A minibinder against bacterial flavodoxin

A protein surface that mixes charged side chains, exposed backbone and a little hydrocarbon poses a problem of compensation: each polar group a binder covers gives up water and needs a partner in return. The site considered here, a short helix and its flanking loops on a bacterial flavodoxin, is such a surface. All structures and binding verdicts below come from computation, and none from experiment.

The target sequence is: MKNLILKSALLLAAGVFMSQATFAKSLTIYFSRADENYGVGYVKEGNTAKLAKIIAEKTGSDLHEISPVTAYPKQYKAATEVARTEKENNARPDYKTDLVSVDEYDTVYIGSPVWWGDMPMVMYTFLEKNSLDGKKIYPFVTHEGSGLSAIDLRLQSMFKNAKVGKALVMKGQLAQKANDEVKDEVDEWLKEIGK

The starting binder, 79 residues long, is: MLDIEFDEEDRKTLRRIIAFAEQEMGDKPFARNQWKVFAQWFGFDLEDDEVLEAFVEAFLEYAASEGKDFTEYVNLDAD

Modelled complex:
Amino acid sequence: MKNLILKSALLLAAGVFMSQATFAKSLTIYFSRADENYGVGYVKEGNTAKLAKIIAEKTGSDLHEISPVTAYPKQYKAATEVARTEKENNARPDYKTDLVSVDEYDTVYIGSPVWWGDMPMVMYTFLEKNSLDGKKIYPFVTHEGSGLSAIDLRLQSMFKNAKVGKALVMKGQLAQKANDEVKDEVDEWLKEIGK
Amino acid sequence: MLDIEFDEEDRKTLRRIIAFAEQEMGDKPFARNQWKVFAQWFGFDLEDDEVLEAFVEAFLEYAASEGKDFTEYVNLDAD
């Protein structure tokens, strides 16, 4: 009798544990460019990548990168010209990622630098192949003075049934520091979006 | 009879939404869920249709105060 009651209690606790794990799936997905960046020189890890890692750590989300198949130039000025041409042509550069599917995630933190007032075109390649419709979407961006632009509005327009929340907007030079100030700003943002 | 007031930070966000609609939506209205998302950006609870309708009316009044007729972007019956 006691052993049967104990087994029933263990099965109930296991069921609750598995249910909680199923409900807690979050994704952090990002594009970032290392090499020469404005105001910070040549870096081995880009501004957005450093921010994405902090977000993934604090949220417990799975962390995946969108990597362009064709690398951008290492020099900042040359990279900005390729980016401008891609935007002007509405290009869809190919990417690679170790992310298998977005289907398991109900919450997505999506990050990129702001390039020419938009997400880099490689982000659109990903978003057109991996619909985020119906999900909670929290953008994060790094910029050099332009701010968010219309990125949140463009995401909401692409995914009419998604709930795009308030974006985290951070200057790239600050994000590159990945220090206590950056971590505090991420904490305040997560509190504002109810995480 | 809900009366919604927008502060300066709210007005910055309203102007971004208006500019986006004018530049990128053409004549296409925002869907009901998109209005709910916009309202949530201002801290409103989306579970109350009366609150959503009050937010949309306040949005239209703000747009009108800027000389803009935004009634064509509203279709709360569309999903």
């Amino acid at each position: 009798m006691k052993n049967l009651i104990l087994k029933s209690a263990l099965l109930l606790a296991a069921g609750v544990f598995m249910s909680q794990a199923t409900f807690a799936k979050s994704l952090t997905i990002y594009f970032s460019r290392a090499d020469e960046n404005y105001g910070v020189g040549y870096v081995k890890e880009g501004n957005t990548a450093k921010l994405a890692k902090i977000i993934a750590e604090k949220t417990g989300s799975d962390l995946h990168e969108i990597s362009p198949v064709t690398a951008y130039p290492k020099q900042y000025k040359a990279a900005t010209e390729v980016a401008r041409t891609e935007k002007e042509n509405n290009a869809r550069p190919d990417y690679k990622t170790d992310l298998v599917s977005v289907d398991e995630y109900d919450t997505v933190y999506i990050g990129s630098p702001v390039w020419w007032g938009d997400m880099p075109m490689v982000m659109y390649t990903f978003l057109e192949k991996n619909s985020l419709d119906g999900k909670k979407i929290y953008p994060f961006v790094t910029h050099e003075g332009s701010g968010l632009s219309a990125i949140d509005l463009r995401l909401q327009s692409m995914f009419k049934n998604a709930k795009v929340g308030k974006a985290l907007v951070m200057k790239g030079q600050l994000a590159q520091k990945a220090n206590d100030e950056v971590k505090d700003e991420v904490d305040e943002w997560l509190k504002e979006i109810g995480k | 009879m809900l009366d919604i007031e927008f502060d300066e930070e709210d007005r910055k966000t309203l102007r971004r939404i208006i500019a986006f609609a004018e530049q990128e939506m053409g004549d296409k209205p925002f869907a009901r869920n998109q209005w709910k998302v916009f309202a949530q950006w201002f801290g409103f609870d989306l579970e109350d249709d009366e609150v959503l309708e009050a937010f949309v009316e306040a949005f239209l009044e703000y747009a009108a105060s800027e000389g803009k007729d935004f009634t064509e972007y509203v279709n709360l019956d569309a999903d």

Two binder helices face the site. From the first, Arg16 reaches the target's Ser149, Asp152 and Leu153, Phe20 lies against the target helix, and Glu24 pairs with target Arg154. From the second, Asn33, Gln34, Val37, Phe38 and Trp41 meet the same helix and the loop that follows it. Each variant is made from the best design so far and judged against it, and every swap is in the binder.

I'd call Ala31Val a predicted winner for binding, by a large margin. Neither side chain makes a lasting contact with the target from this loop position, so the contacts do not explain the gain. The branched valine may restrict the loop leading into the second helix. Val31 is carried forward.

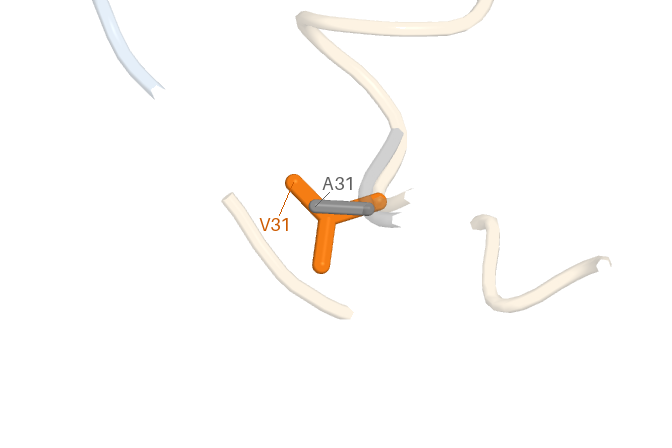
Ala31Val, with no target residue near enough to draw; close-ups show the old side chain in gray, the new one in orange and any target residues in blue. The close-ups each come from a single predicted structure, whose polar contacts are dashed; the text counts only contacts that most of the models share.

After Phe20Asp + Asn33Asp + Asp79Thr, the binder is predicted to bind far more loosely, and it has no reliable placement on the target. Phe20 had covered the target's Leu153, Arg154 and Ser157, Asn33 had hydrogen-bonded to the backbone of Lys160 and Ala162, and the terminal Asp79 had only grazed Asn161. Burying carboxylates in place of a ring and an amide is probably costly, though the effects cannot be separated.

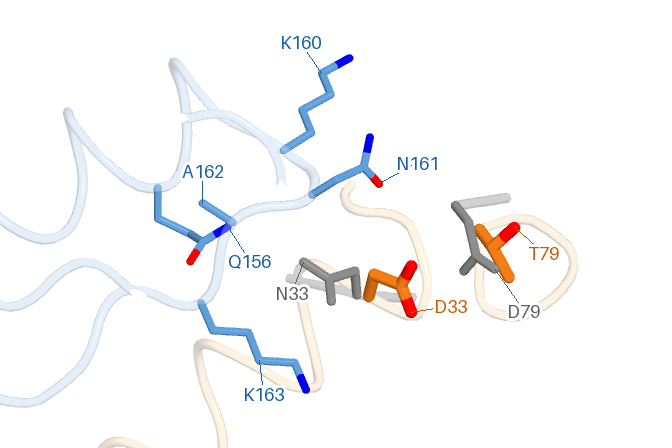
Asn33Asp and Asp79Thr, laid onto the earlier pose, beside target Gln156 and Lys160 through Lys163.

Computed for Arg16Lys + Asn33Ser + Gln34Thr: much weaker binding, with the position of the binder left uncertain. Arg16 had combined a salt bridge to target Asp152 with a hydrogen bond to the Ser149 backbone. Asn33 had bonded to the target loop, and Gln34, in the best design so far, bonds to the backbone of target Gln156. Lysine keeps the charge but lacks arginine's spread of donors, while serine and threonine may be too short to replace the amides.

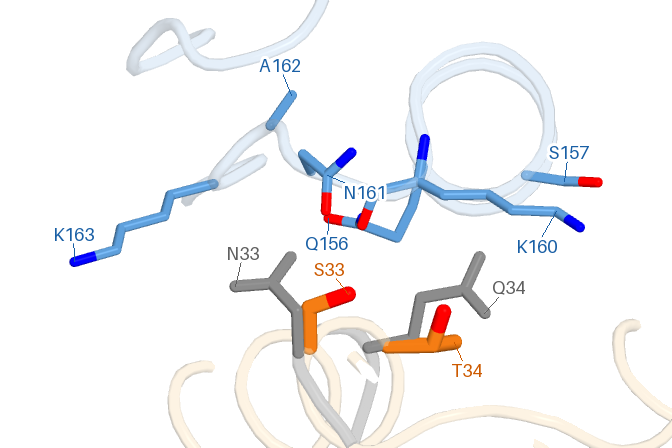
Asn33Ser and Gln34Thr on the earlier pose, with target residues including Gln156, Lys160 and Ala162.

For Gln40Glu + Phe42Val + Glu72Lys, the computed verdict is stabilizing for binding. None of the original residues holds steadily to the target. The new Glu40, on the second helix, forms a salt bridge with target Lys163, and binder Trp41 now also rests against Val164, while Val42 and Lys72 stay out of contact. The charge pair is a plausible contributor, but it is not tested alone. All three swaps are kept.

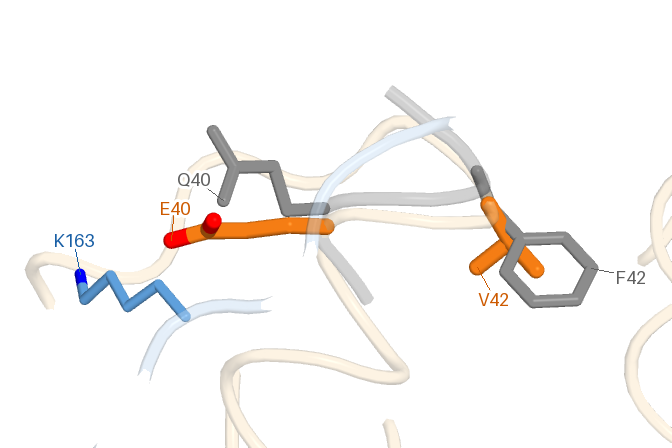
Gln40Glu and Phe42Val, shown with target Lys163.

I'd call Arg16Gly + Val31Tyr + Trp41Tyr a heavy loser in predicted binding. No trustworthy complex emerges. Glycine removes the whole side chain that reached target Asp152, and Val31, which by now leans on target Lys160, becomes much bulkier. Trp41 had lain against the target's Asp152, Leu153 and Val164 while hydrogen-bonding to the Val164 backbone. Tyrosine is also aromatic, but its donor sits elsewhere on a smaller ring and may be unable to do both jobs.

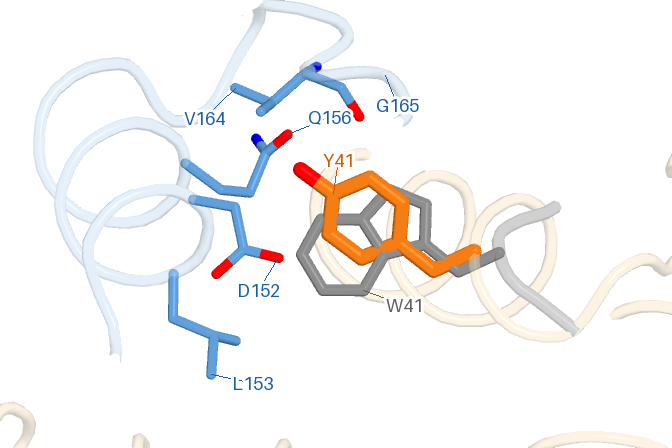
Trp41Tyr on the earlier pose, among target Asp152, Leu153, Gln156, Val164 and Gly165.

After Arg16Tyr + Glu24His + Gln34Ser, the binder is expected to hold far more loosely, and its placement is unresolved. Arg16 and Glu24 had met opposite charges on the target helix, Asp152 and Arg154 respectively. Tyrosine and a mostly neutral histidine would be poor substitutes in those salt bridges, and serine probably falls short of the target backbone at Gln156.

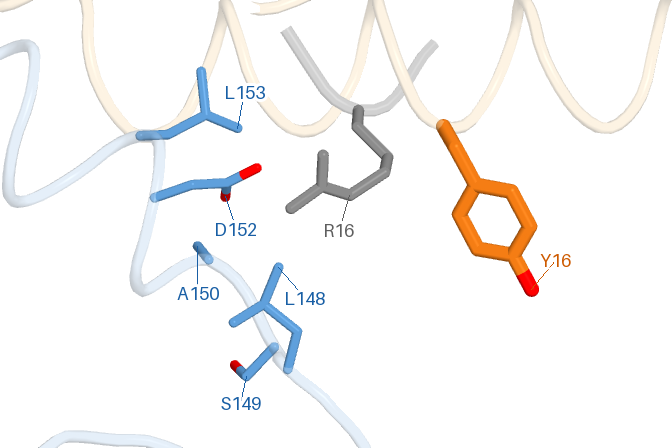
Arg16Tyr on the earlier pose, near target Ser149, Asp152 and Leu153.

The computed result for Ile17Met + Phe20Gly + Asn33Asp is much weaker binding, without a dependable bound structure. Ile17, on the first helix, had only brushed target Leu153, whereas Phe20 had covered it. Glycine removes that cover and may loosen the helix as well. Aspartate resembles Asn33 in shape but cannot donate a hydrogen bond to a backbone carbonyl. Any of these changes could contribute.

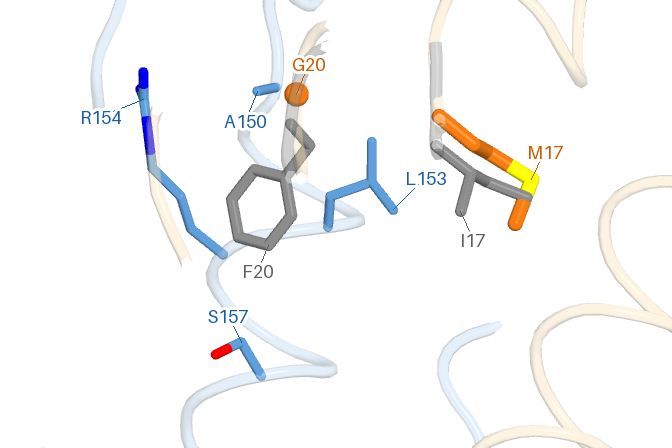
Phe20Gly and Ile17Met on the earlier pose, facing target Ala150, Leu153, Arg154 and Ser157.

The variant Arg16Val + Gln34Tyr + Val37Tyr is modelled as strongly destabilizing for binding. Its pose is too uncertain to yield contacts. Gln34 and Val37 had both fitted against target Gln156, with Lys160 and Lys163 as their respective further partners, and two large rings may crowd this close approach. Valine at position 16, meanwhile, offers no charge to target Asp152.

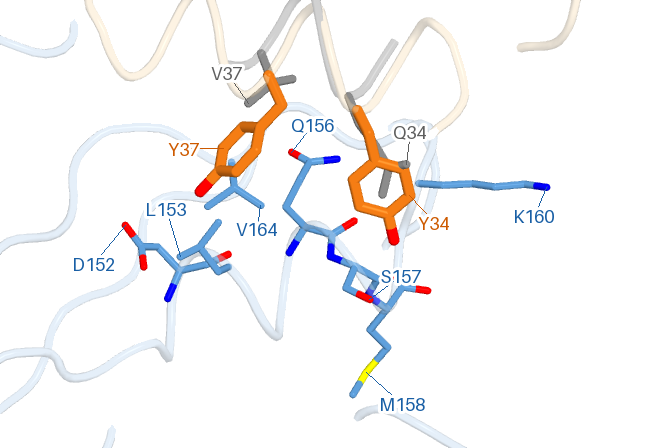
Val37Tyr and Gln34Tyr on the earlier pose, with target residues including Leu153, Gln156 and Lys160.

I'd call Phe44Ala + Leu46Gly + Phe70Met a winner for predicted binding. All three are loop positions with no persistent target contact before or after. Elsewhere, however, binder Glu47 gains a salt bridge to target Lys163. Smaller residues at 44 and 46 may let the loop bring that carboxylate within reach, although no single swap can be credited. The three are carried forward.

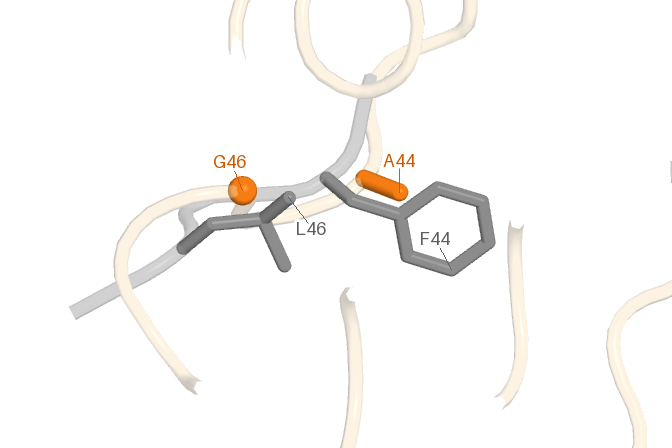
Phe44Ala and Leu46Gly, with no target residue close enough to appear.

After Val37Ala, the binder is predicted to bind far more loosely. Valine touches both Gln156 and Lys163 of the target, and alanine reaches only Gln156. Although binder Trp41 picks up contact with Gly165, Arg16 loses contact with Leu153, Asn33 with Asn161, and Gln34 gives up its backbone hydrogen bond. Since only two methyl groups are removed, valine appears to be a close-fitting spacer that helps seat its neighbours.

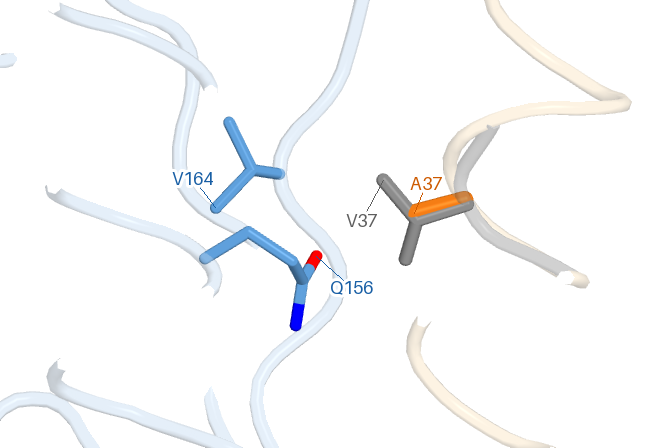
Val37Ala, with the old binder laid onto the new pose, beside target Gln156 and Val164.

Computed for Arg16Lys + Phe38Asn + Asp79His: much weaker binding, and no settled arrangement of the two chains. Arg16 and Phe38 had both lain against target Leu153, while Asp79 was marginal to the interface. Asparagine is a small, polar partner for a leucine, and lysine may not reproduce arginine's bonding geometry. Lysine again arrives with other swaps, so its own cost is unknown.

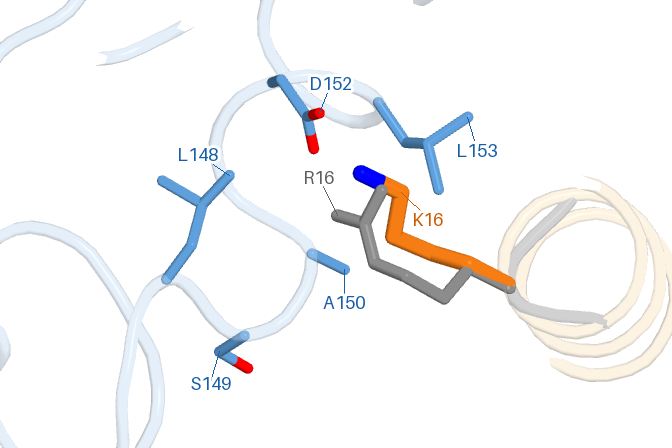
Arg16Lys on the earlier pose, next to target Leu148, Ser149, Ala150, Asp152 and Leu153.

For Phe20Leu + Glu24Asp + Phe38His, the predicted verdict is strongly destabilizing for binding. The swaps look conservative, yet the binder cannot be placed with confidence. Leucine offers less surface than Phe20 to the target helix, aspartate shortens the reach toward target Arg154, and histidine brings polarity beside Leu153. Several modest mismatches may be adding up.

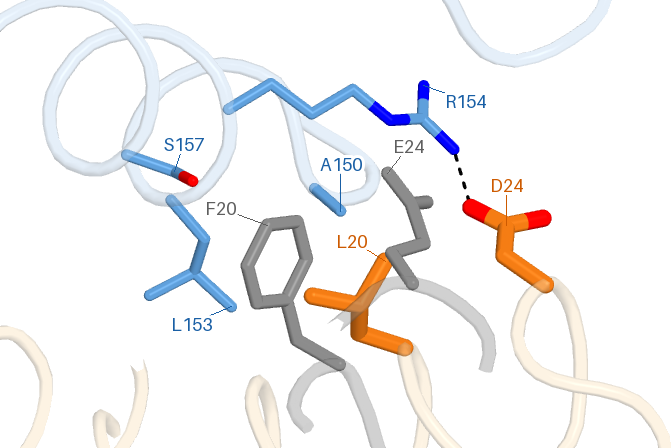
Phe20Leu and Glu24Asp, with target Ala150, Leu153, Arg154 and Ser157.

I'd call Phe20Asn a predicted loser for binding, by a wide margin. Asparagine still touches target Leu153 but no longer reaches Arg154 or Ser157. On the other binder helix, Gln34 loses its hydrogen bond to Gln156 and its contact with Lys160. This single swap suggests that the site needs a broad nonpolar face here, which also fits the variants carrying aspartate, glycine or leucine.

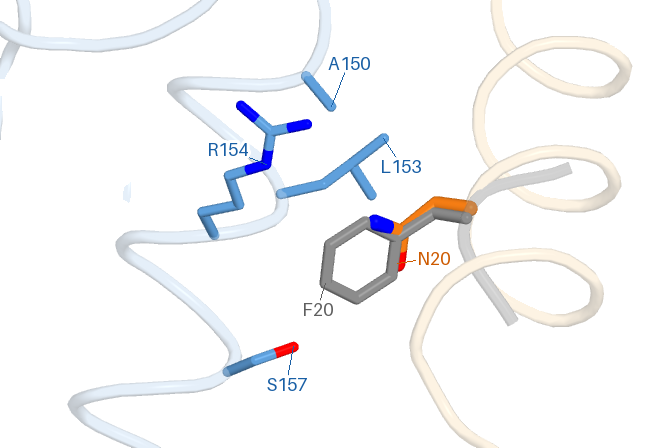
Phe20Asn opposite target Ala150, Leu153, Arg154 and Ser157.

After Trp41Met, the binder is expected to bind more loosely. Methionine keeps contact with target Leu153 but gives up Asp152 and Val164, including the backbone hydrogen bond, and binder Gln34 loses its hold on Gln156 and Lys160. A flexible hydrophobic chain seems to replace only part of an indole, which supplies both a wide surface and a fixed NH donor.

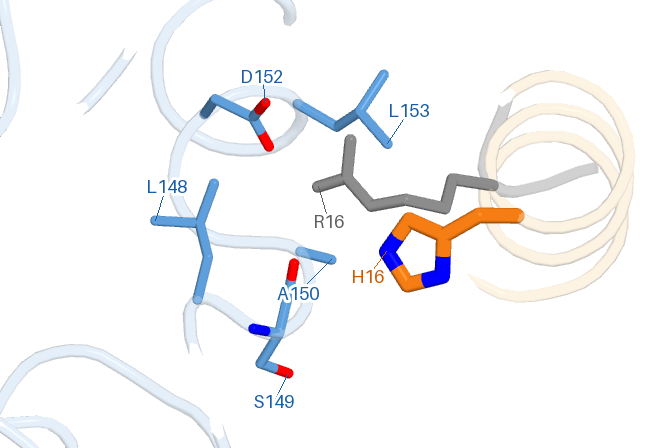
Trp41Met beside target Asp152, Leu153, Val164 and Gly165.

The computed result for Arg16His + Trp41Ile + Glu47Trp is much weaker binding, with no credible pose. Arg16 and Glu47 had formed salt bridges to the target's Asp152 and Lys163, and Trp41 had bonded to its Val164 backbone. Histidine is short and mostly uncharged, isoleucine has no side-chain donor, and tryptophan has no negative charge, so all of these polar links are probably compromised.

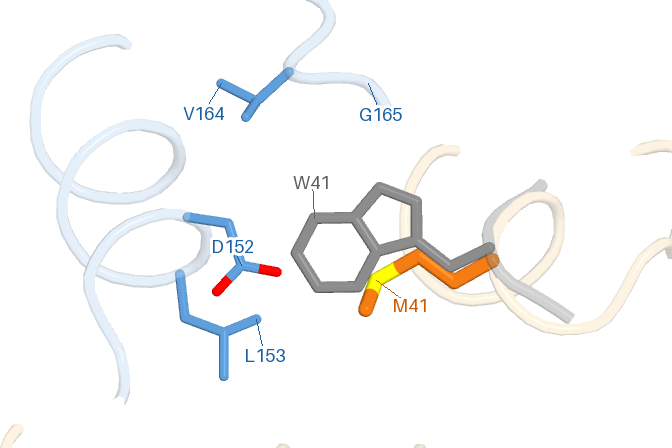
Arg16His on the earlier pose, near target Ser149, Asp152 and Leu153.

The variant Ile17Met + Phe20Gln + Trp41Met is modelled as strongly destabilizing for binding, and its placement is indeterminate. All three original residues had met target Leu153, Ile17 only faintly. Trp41Met is already unfavourable alone, and trading the Phe20 ring for a polar amide plausibly compounds the loss. The part played by Ile17Met is unclear.

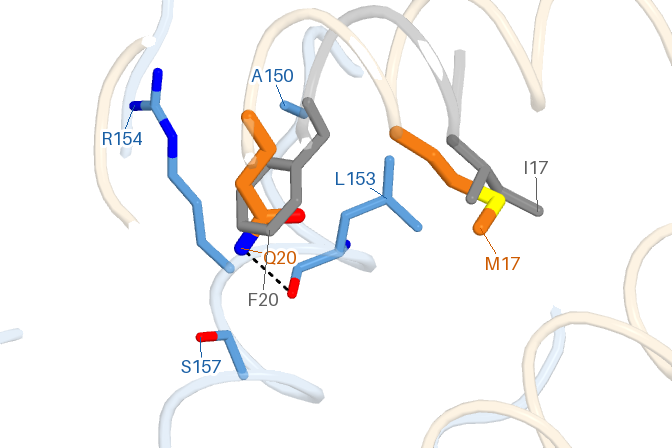
Phe20Gln and Ile17Met, with target Ala150, Leu153, Arg154 and Ser157.

The best design overall carries Ala31Val + Gln40Glu + Phe42Val + Phe44Ala + Leu46Gly + Phe70Met + Glu72Lys. It is predicted to bind far better than the start, and its interface is modelled with confidence.

Its sequence is: MLDIEFDEEDRKTLRRIIAFAEQEMGDKPFVRNQWKVFAEWVGADGEDDEVLEAFVEAFLEYAASEGKDMTKYVNLDAD

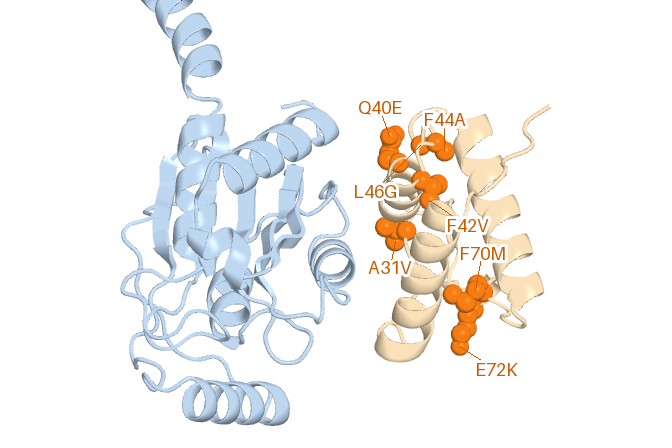
The whole final complex, with the target in pale blue, the binder in pale orange and side chains that differ from the start as orange spheres.

The predictions favor a binder that surrounds target Leu153 with large aromatic side chains at positions 20, 38 and 41, and sets a compact valine at 37 against Gln156 and Lys163. Single swaps support Phe20, Val37 and Trp41 directly, and also favor valine over alanine at loop position 31. Around this core, the preferred design matches charges: binder Arg16 to target Asp152, Glu24 to Arg154, and a carboxylate to Lys163, supplied in the final model by Glu47 rather than Glu40. The amides of Asn33 and Gln34 satisfy exposed target backbone. Evidence for these polar positions, and for Phe38, comes only from combined swaps and is less certain.

The changes to avoid, on these predictions, are shrinking the core side chains or making them polar, and probably shortening or neutralizing the polar ones around them. The modelled gains come from positions that had no steady contact with the target, with the residues that carry the interface left in place.